# Editing a nanobody against a bacterial ABM domain-containing protein

The target, a bacterial ABM domain-containing protein: MGTITIFARMSVEPENVPQVKPLAEEGCRAVRDQPGTLTYDWHYSDEHGTLVVLETYADSAAHIAHMQAEGHGEMMGSLMALIGSIEFYVLGEPTADHAAMLSAVPGAQFYSELANK

The starting nanobody, numbered sequentially along its chain: QVQLQESGGGLVQPGGSLRLSCAASGLPLYFYRASWYRQAPGKERELVATTSPSGSSTQYADSVKGRFTISRDNAKNTVSLQMNSLKPEDTAVYYCNLSARLRDGREEYWGQGTQVTVSS

Structure prediction before any mutation:
Amino acid sequence: MGTITIFARMSVEPENVPQVKPLAEEGCRAVRDQPGTLTYDWHYSDEHGTLVVLETYADSAAHIAHMQAEGHGEMMGSLMALIGSIEFYVLGEPTADHAAMLSAVPGAQFYSELANK
Amino acid sequence: QVQLQESGGGLVQPGGSLRLSCAASGLPLYFYRASWYRQAPGKERELVATTSPSGSSTQYADSVKGRFTISRDNAKNTVSLQMNSLKPEDTAVYYCNLSARLRDGREEYWGQGTQVTVSS
């Protein structure tokens, strides 16, 4: 029952970055009202043409609440229309119901903790 | 368990209209490009219409432009195809398709299909 970390990597053509940025800013503002969303960081590399999003949640319930927040689905749909491909990594020990939800994310891959400090 | 369930097919006269619906369960629709394909007996399956994950972009086969409209409701997890001015050559099994590009491939889901028959 530890934290859940999400790492998403998405290809984004440079011409679409101006449209992605306001979505990222909207998402970052929205998570201010979600105490279980511990980190929510968006980064883009011009060199790699790649958007990376790193998210940490207190537990499965926190991530489920994040996904169910008003406006989340609409923002995600707009984001998915602006990207080429997606890689989606789930790190930690999600609950069974949470893992079932995450398995529906394209290309979701699950990694259990091997070690921590 | 991802399931795509098409509905709304049937028999209609030339010039008539039908609305197809695809209900998705087991996944959030907003991750996927949604498409309608059709296949007539003895022919290859062909793309009819496609829409981006947000619904902001659409494309149509030349044979249906101006007559068919694809739409999606991500909140209800449904995709629709409004078919107007139907012609006998529109007779086919229509399939709902959801797809997403991955780094090394594609993830796709298909419905079972719904029959549309345009005949006098």

All structures and binding changes described here were predicted by computer, and none was measured in the lab.

## CDR2 and CDR1 at the target's helices and loop

Ser52Trp, in the binder's CDR2, was expected to reduce affinity sharply. Ser52 had only grazed Ala81 on a target helix, and with tryptophan there the complex could not be modelled reliably. The large indole ring may not have fitted where the serine sat. The starting design remained the parent.

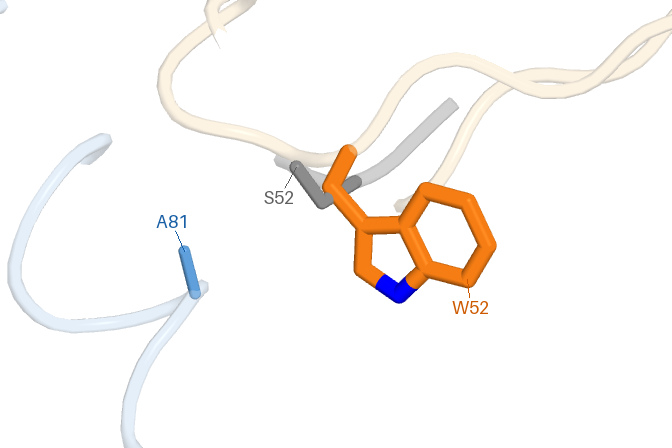
Ser52Trp beside target Ala81, with the old side chain in gray, the new one in orange and target residues in blue. The close-ups each come from a single predicted structure, whose polar contacts are dashed; the discussion ignores those that don't recur across predictions.

In CDR1, Tyr32Val was computed to be strongly unfavorable. Tyr32 had hydrogen-bonded to the backbone of target Ala104 and rested against target Pro106, whereas the variant had no trustworthy pose. Valine is short and has no hydroxyl, so it probably could do neither job.

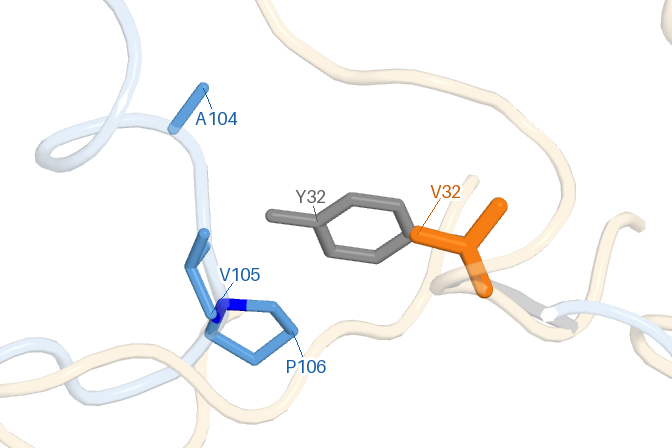
Tyr32Val laid onto the parent's pose, with target Ala104, Val105 and Pro106.

Tyr30Arg, also in CDR1, was expected to hurt badly. The tyrosine had lain against Gly73 and Met76 of the target helix, and the arginine variant could not be placed with confidence. Glycine leaves a flat patch on a helix, which likely suits a ring better than a flexible, charged chain.

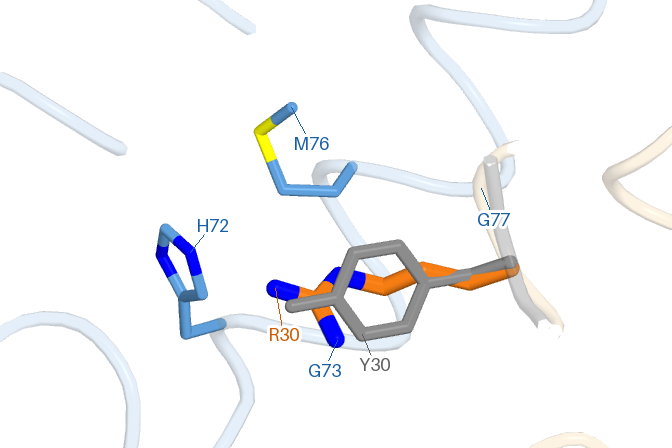
Tyr30Arg laid onto the parent's pose, with target His72, Gly73, Met76 and Gly77.

## CDR3 and CDR2 around the rim

The CDR3 edit Arg106Ala was computed to be neutral and was not kept. Neither arginine nor alanine made lasting contact with the target, which probably explains why the side chain mattered so little. Nearby, binder Arg101 picked up a contact with target Gly84.

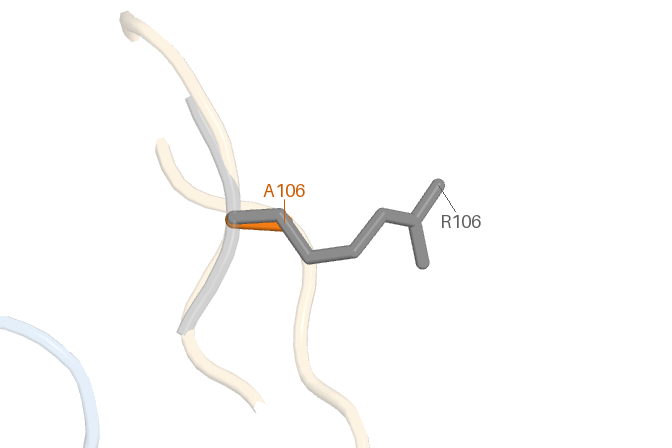
Arg106Ala, with no target residue close enough to be drawn.

Ser52Asn was expected to enhance affinity, and this variant became the parent. Where serine had brushed target Ala81, asparagine packed against it, suggesting a gap that takes a slightly larger side chain but not tryptophan. Binder Arg101 also reached target Gly84, although that contact had brought no evident benefit in the Arg106Ala variant.

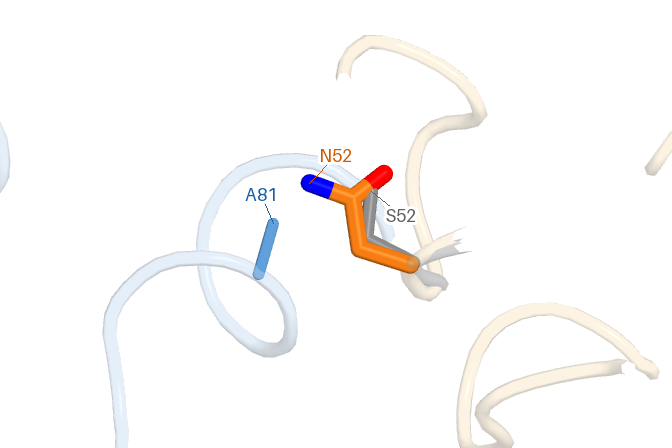
Ser52Asn beside target Ala81.

Further along CDR2, Ser56Arg was expected to leave affinity about the same, so Ser56 stayed. The serine had made no persistent contact. Arginine reached far enough to hydrogen-bond with target Ser78, and binder Pro53 gained packing on target Gly77. A hydrogen bond at the rim competes with water, which may be why it added so little.

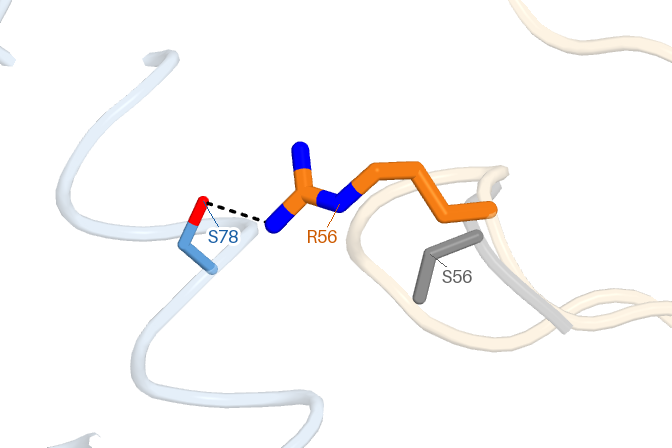
Ser56Arg beside target Ser78.

Ser54Lys was computed to be neither favorable nor unfavorable, and was set aside. In the parent, this CDR2 serine only skimmed target Gly77, Ser78 and Ala81. Lysine packed against Ser78, but binder Asn52 lost its contact with Ala81 and binder Pro28 lost its contact with target Ala104. The gain and the losses may have cancelled.

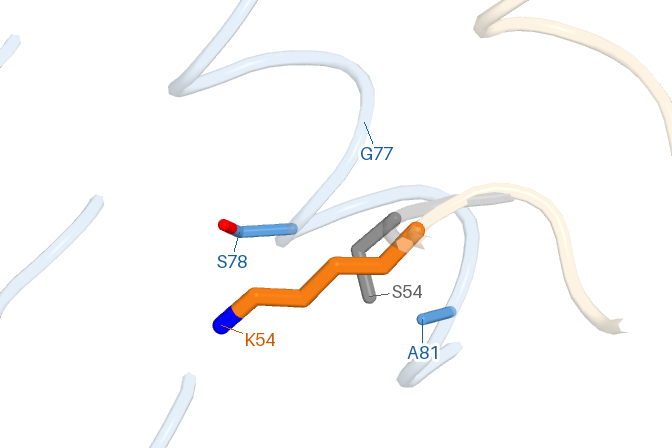
Ser54Lys with target Gly77, Ser78 and Ala81.

## Contacts with the target's loop, helix and strand

Ala100Tyr, in CDR3, was expected to reduce affinity greatly. The alanine's methyl group had sat against target Pro106, and no dependable pose emerged with tyrosine. When a residue this small already touches the target, there may be no room for a ring.

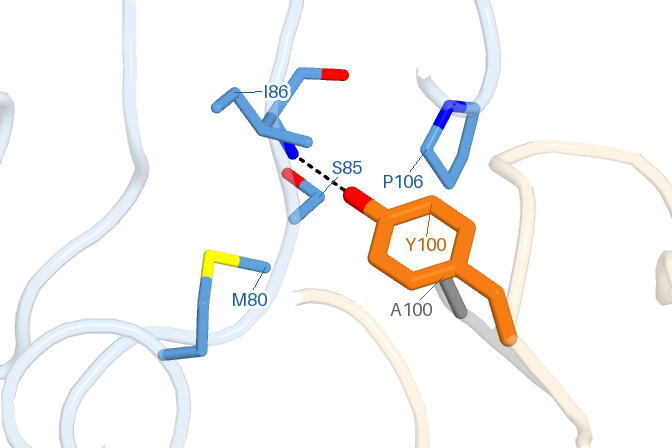
Ala100Tyr with target Met80, Ser85, Ile86 and Pro106.

Back in CDR1, Tyr30Ser was computed to be highly unfavorable. The tyrosine's packing on target Gly73 and Met76 gave way to glancing contacts with those two residues and with Gly77 and Met80. Serine retains a hydroxyl but covers very little surface, which pointed to the ring as the useful part.

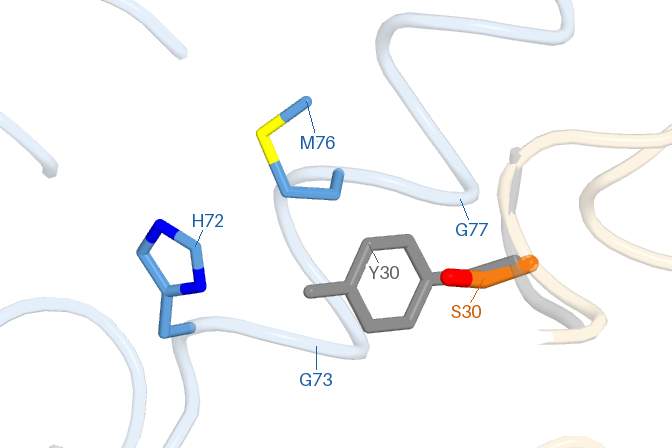
Tyr30Ser with target His72, Gly73, Met76 and Gly77.

Pro53Trp, in CDR2, was expected to hurt considerably. Proline had packed against target Met80 and Ala81, and tryptophan kept both while adding Gly77. Elsewhere, binder Tyr30 gained packing and a hydrogen bond with target His72, and binder Pro28 moved from target Ala104 to Val105. Binder Asn52 and Arg101 lost their packing on target Ala81 and Ser85, respectively. Such scattered changes suggested that the bulky ring had shifted the whole nanobody, so the new contacts did not mean a better fit.

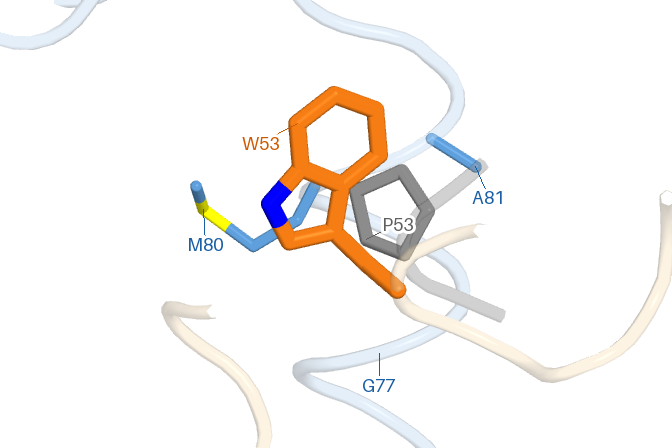
Pro53Trp with target Gly77, Met80 and Ala81.

In CDR3, Arg103Leu was expected to reduce affinity, though less severely. Arginine had packed against Glu87 on the target strand and formed a salt bridge with it, while lying near the like charge of target Arg9. Leucine preserved only the packing. The salt bridge was apparently worth more than relief from that repulsion.

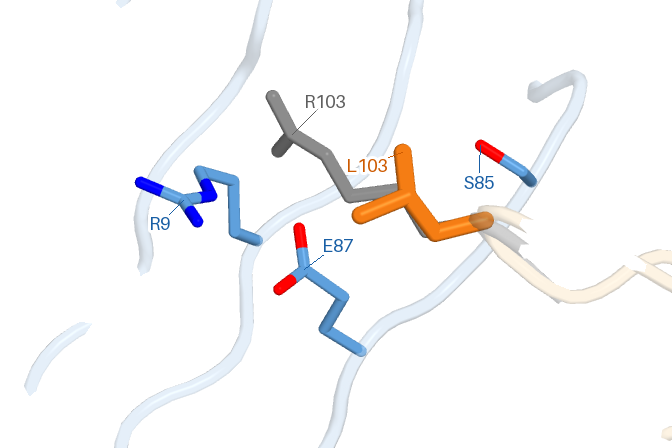
Arg103Leu with target Arg9, Ser85 and Glu87.

Tyr32Val, now made on the parent carrying Asn52, was again computed to be strongly unfavorable. This time the model showed valine hardly reaching target Pro106, with the hydrogen bond to target Ala104 gone. Binder Leu27 replaced Pro28 against Ala104, while binder Ser54 and Glu107 gained packing on target Gly77 and Pro106, respectively. These adjustments did not appear to make up for the tyrosine.

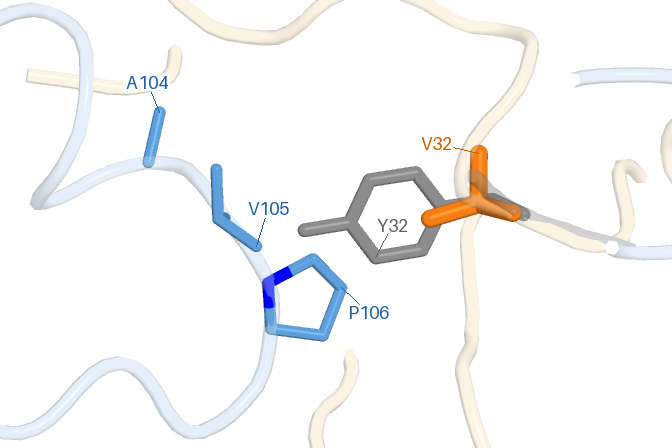
Tyr32Val with target Ala104, Val105 and Pro106.

Pro53Lys was expected to hurt a great deal. Lysine still packed against target Met80 and added hydrogen bonds to the backbone of Met80 and Gly84. Binder Tyr30 and Glu107 also gained contacts, with target Gly77 and Pro106, respectively. However, neither position 53 nor binder Asn52 packed on target Ala81 any longer. Because tryptophan had also displaced Asn52, the compact, rigid proline probably helped hold CDR2 against the helix.

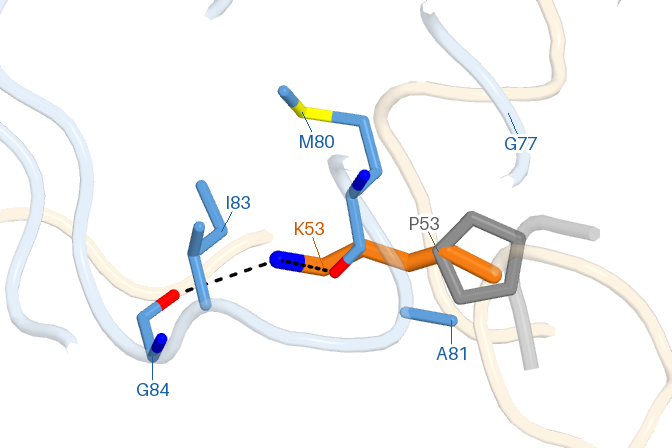
Pro53Lys with target Gly77, Met80, Ala81, Ile83 and Gly84.

## CDR1 and CDR2 along the Met76–Met80 helix

The CDR1 edit Phe31Trp was expected to enhance affinity and was carried forward, with Asn52, as the new parent. Phenylalanine had packed against target Met76, Met80, Val105 and Pro106. Tryptophan kept all of these and extended to Ile86 and Phe88 on the target strand, although binder Pro28 lost its contact with target Ala104. The larger ring seemed to fill a hydrophobic pocket that phenylalanine had only partly occupied.

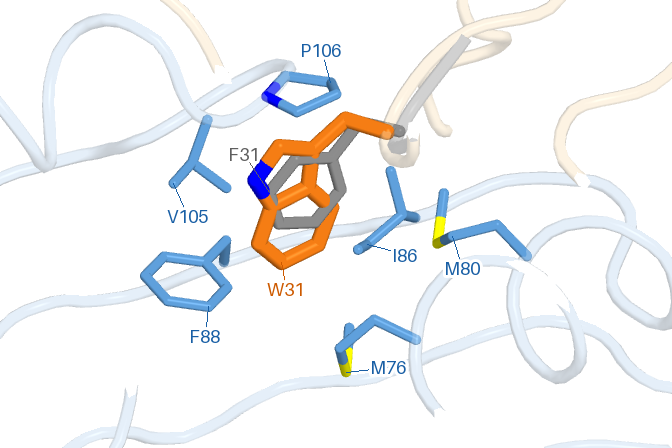
Phe31Trp with target Met76, Met80, Ile86, Phe88, Val105 and Pro106.

Ser54Phe was computed to be very unfavorable. The serine's light contacts with target Gly77, Ser78 and Ala81 were replaced by a complex too uncertain to interpret. Lysine had been tolerated here on the previous parent, so length alone was an unlikely cause. A flexible chain can bend toward water, whereas a rigid ring may have crowded the helix.

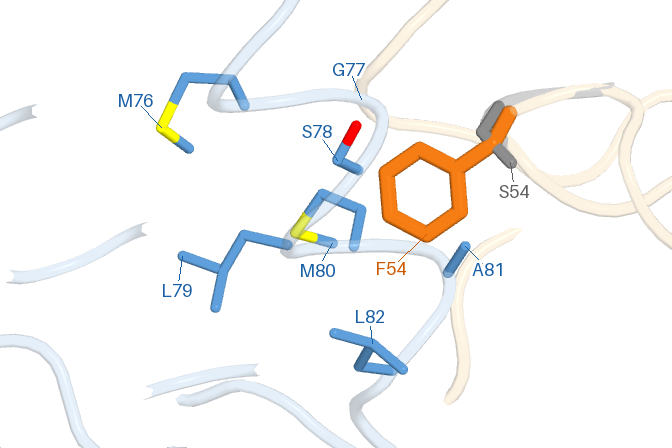
Ser54Phe laid onto the parent's pose, with the target helix from Met76 to Leu82.

Tyr30Asn was expected to reduce affinity steeply. The parent's tyrosine had packed against target Gly73 and Met76, but the variant yielded no credible pose. Like arginine and serine, asparagine lacks a broad aromatic face, the likeliest common reason for their poor predictions.

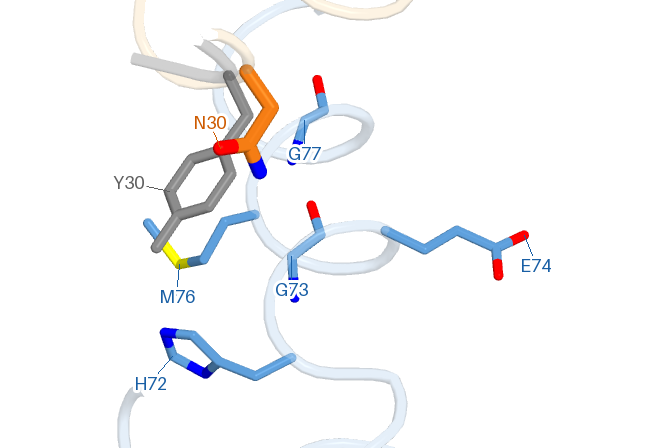
Tyr30Asn laid onto the parent's pose, with target His72, Gly73, Glu74, Met76 and Gly77.

## What the target wants from a binder

The best design carried Phe31Trp/Ser52Asn. It had a confidently modelled interface and was expected to bind much more strongly than the starting nanobody.

Its sequence: QVQLQESGGGLVQPGGSLRLSCAASGLPLYWYRASWYRQAPGKERELVATTNPSGSSTQYADSVKGRFTISRDNAKNTVSLQMNSLKPEDTAVYYCNLSARLRDGREEYWGQGTQVTVSS

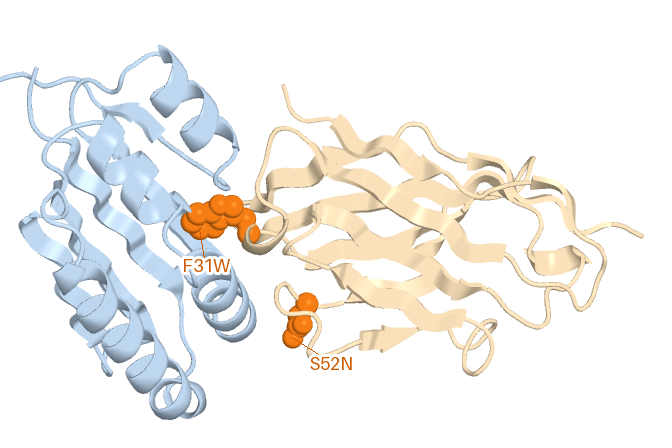
The whole final complex, with the target in pale blue, the binder in pale orange and the side chains that differ from the start as orange spheres.

The predictions favored three aromatic residues in the binder's CDR1. Tyr30 covered target Gly73 and Met76, Trp31 filled the hydrophobic pocket between helix, strand and loop, and Tyr32 combined packing on target Pro106 with a hydrogen bond to the Ala104 backbone. In CDR2, they favored compact side chains against the helix: Asn52 on target Ala81, and Pro53 on target Met80 and Ala81.

In CDR3, they favored a small residue at binder position 100 and a positive charge at 103, facing target Glu87. Binder Arg101 made a backbone hydrogen bond with target Ile86, Leu102 packed on target Pro106 and Gly107, and Glu107 hydrogen-bonded to the backbone of Gly107. These three were never edited, so their side-chain preferences remained untested.

The predictions argued against removing the rings at binder positions 30 and 32, replacing Pro53, giving up the Arg103 salt bridge, or putting bulky rings at 52, 54 and 100. Long basic side chains at 54 and 56 added contacts without a predicted benefit. Extra size was favored where it extended an existing fit, modestly at position 52 and into hydrophobic space at position 31.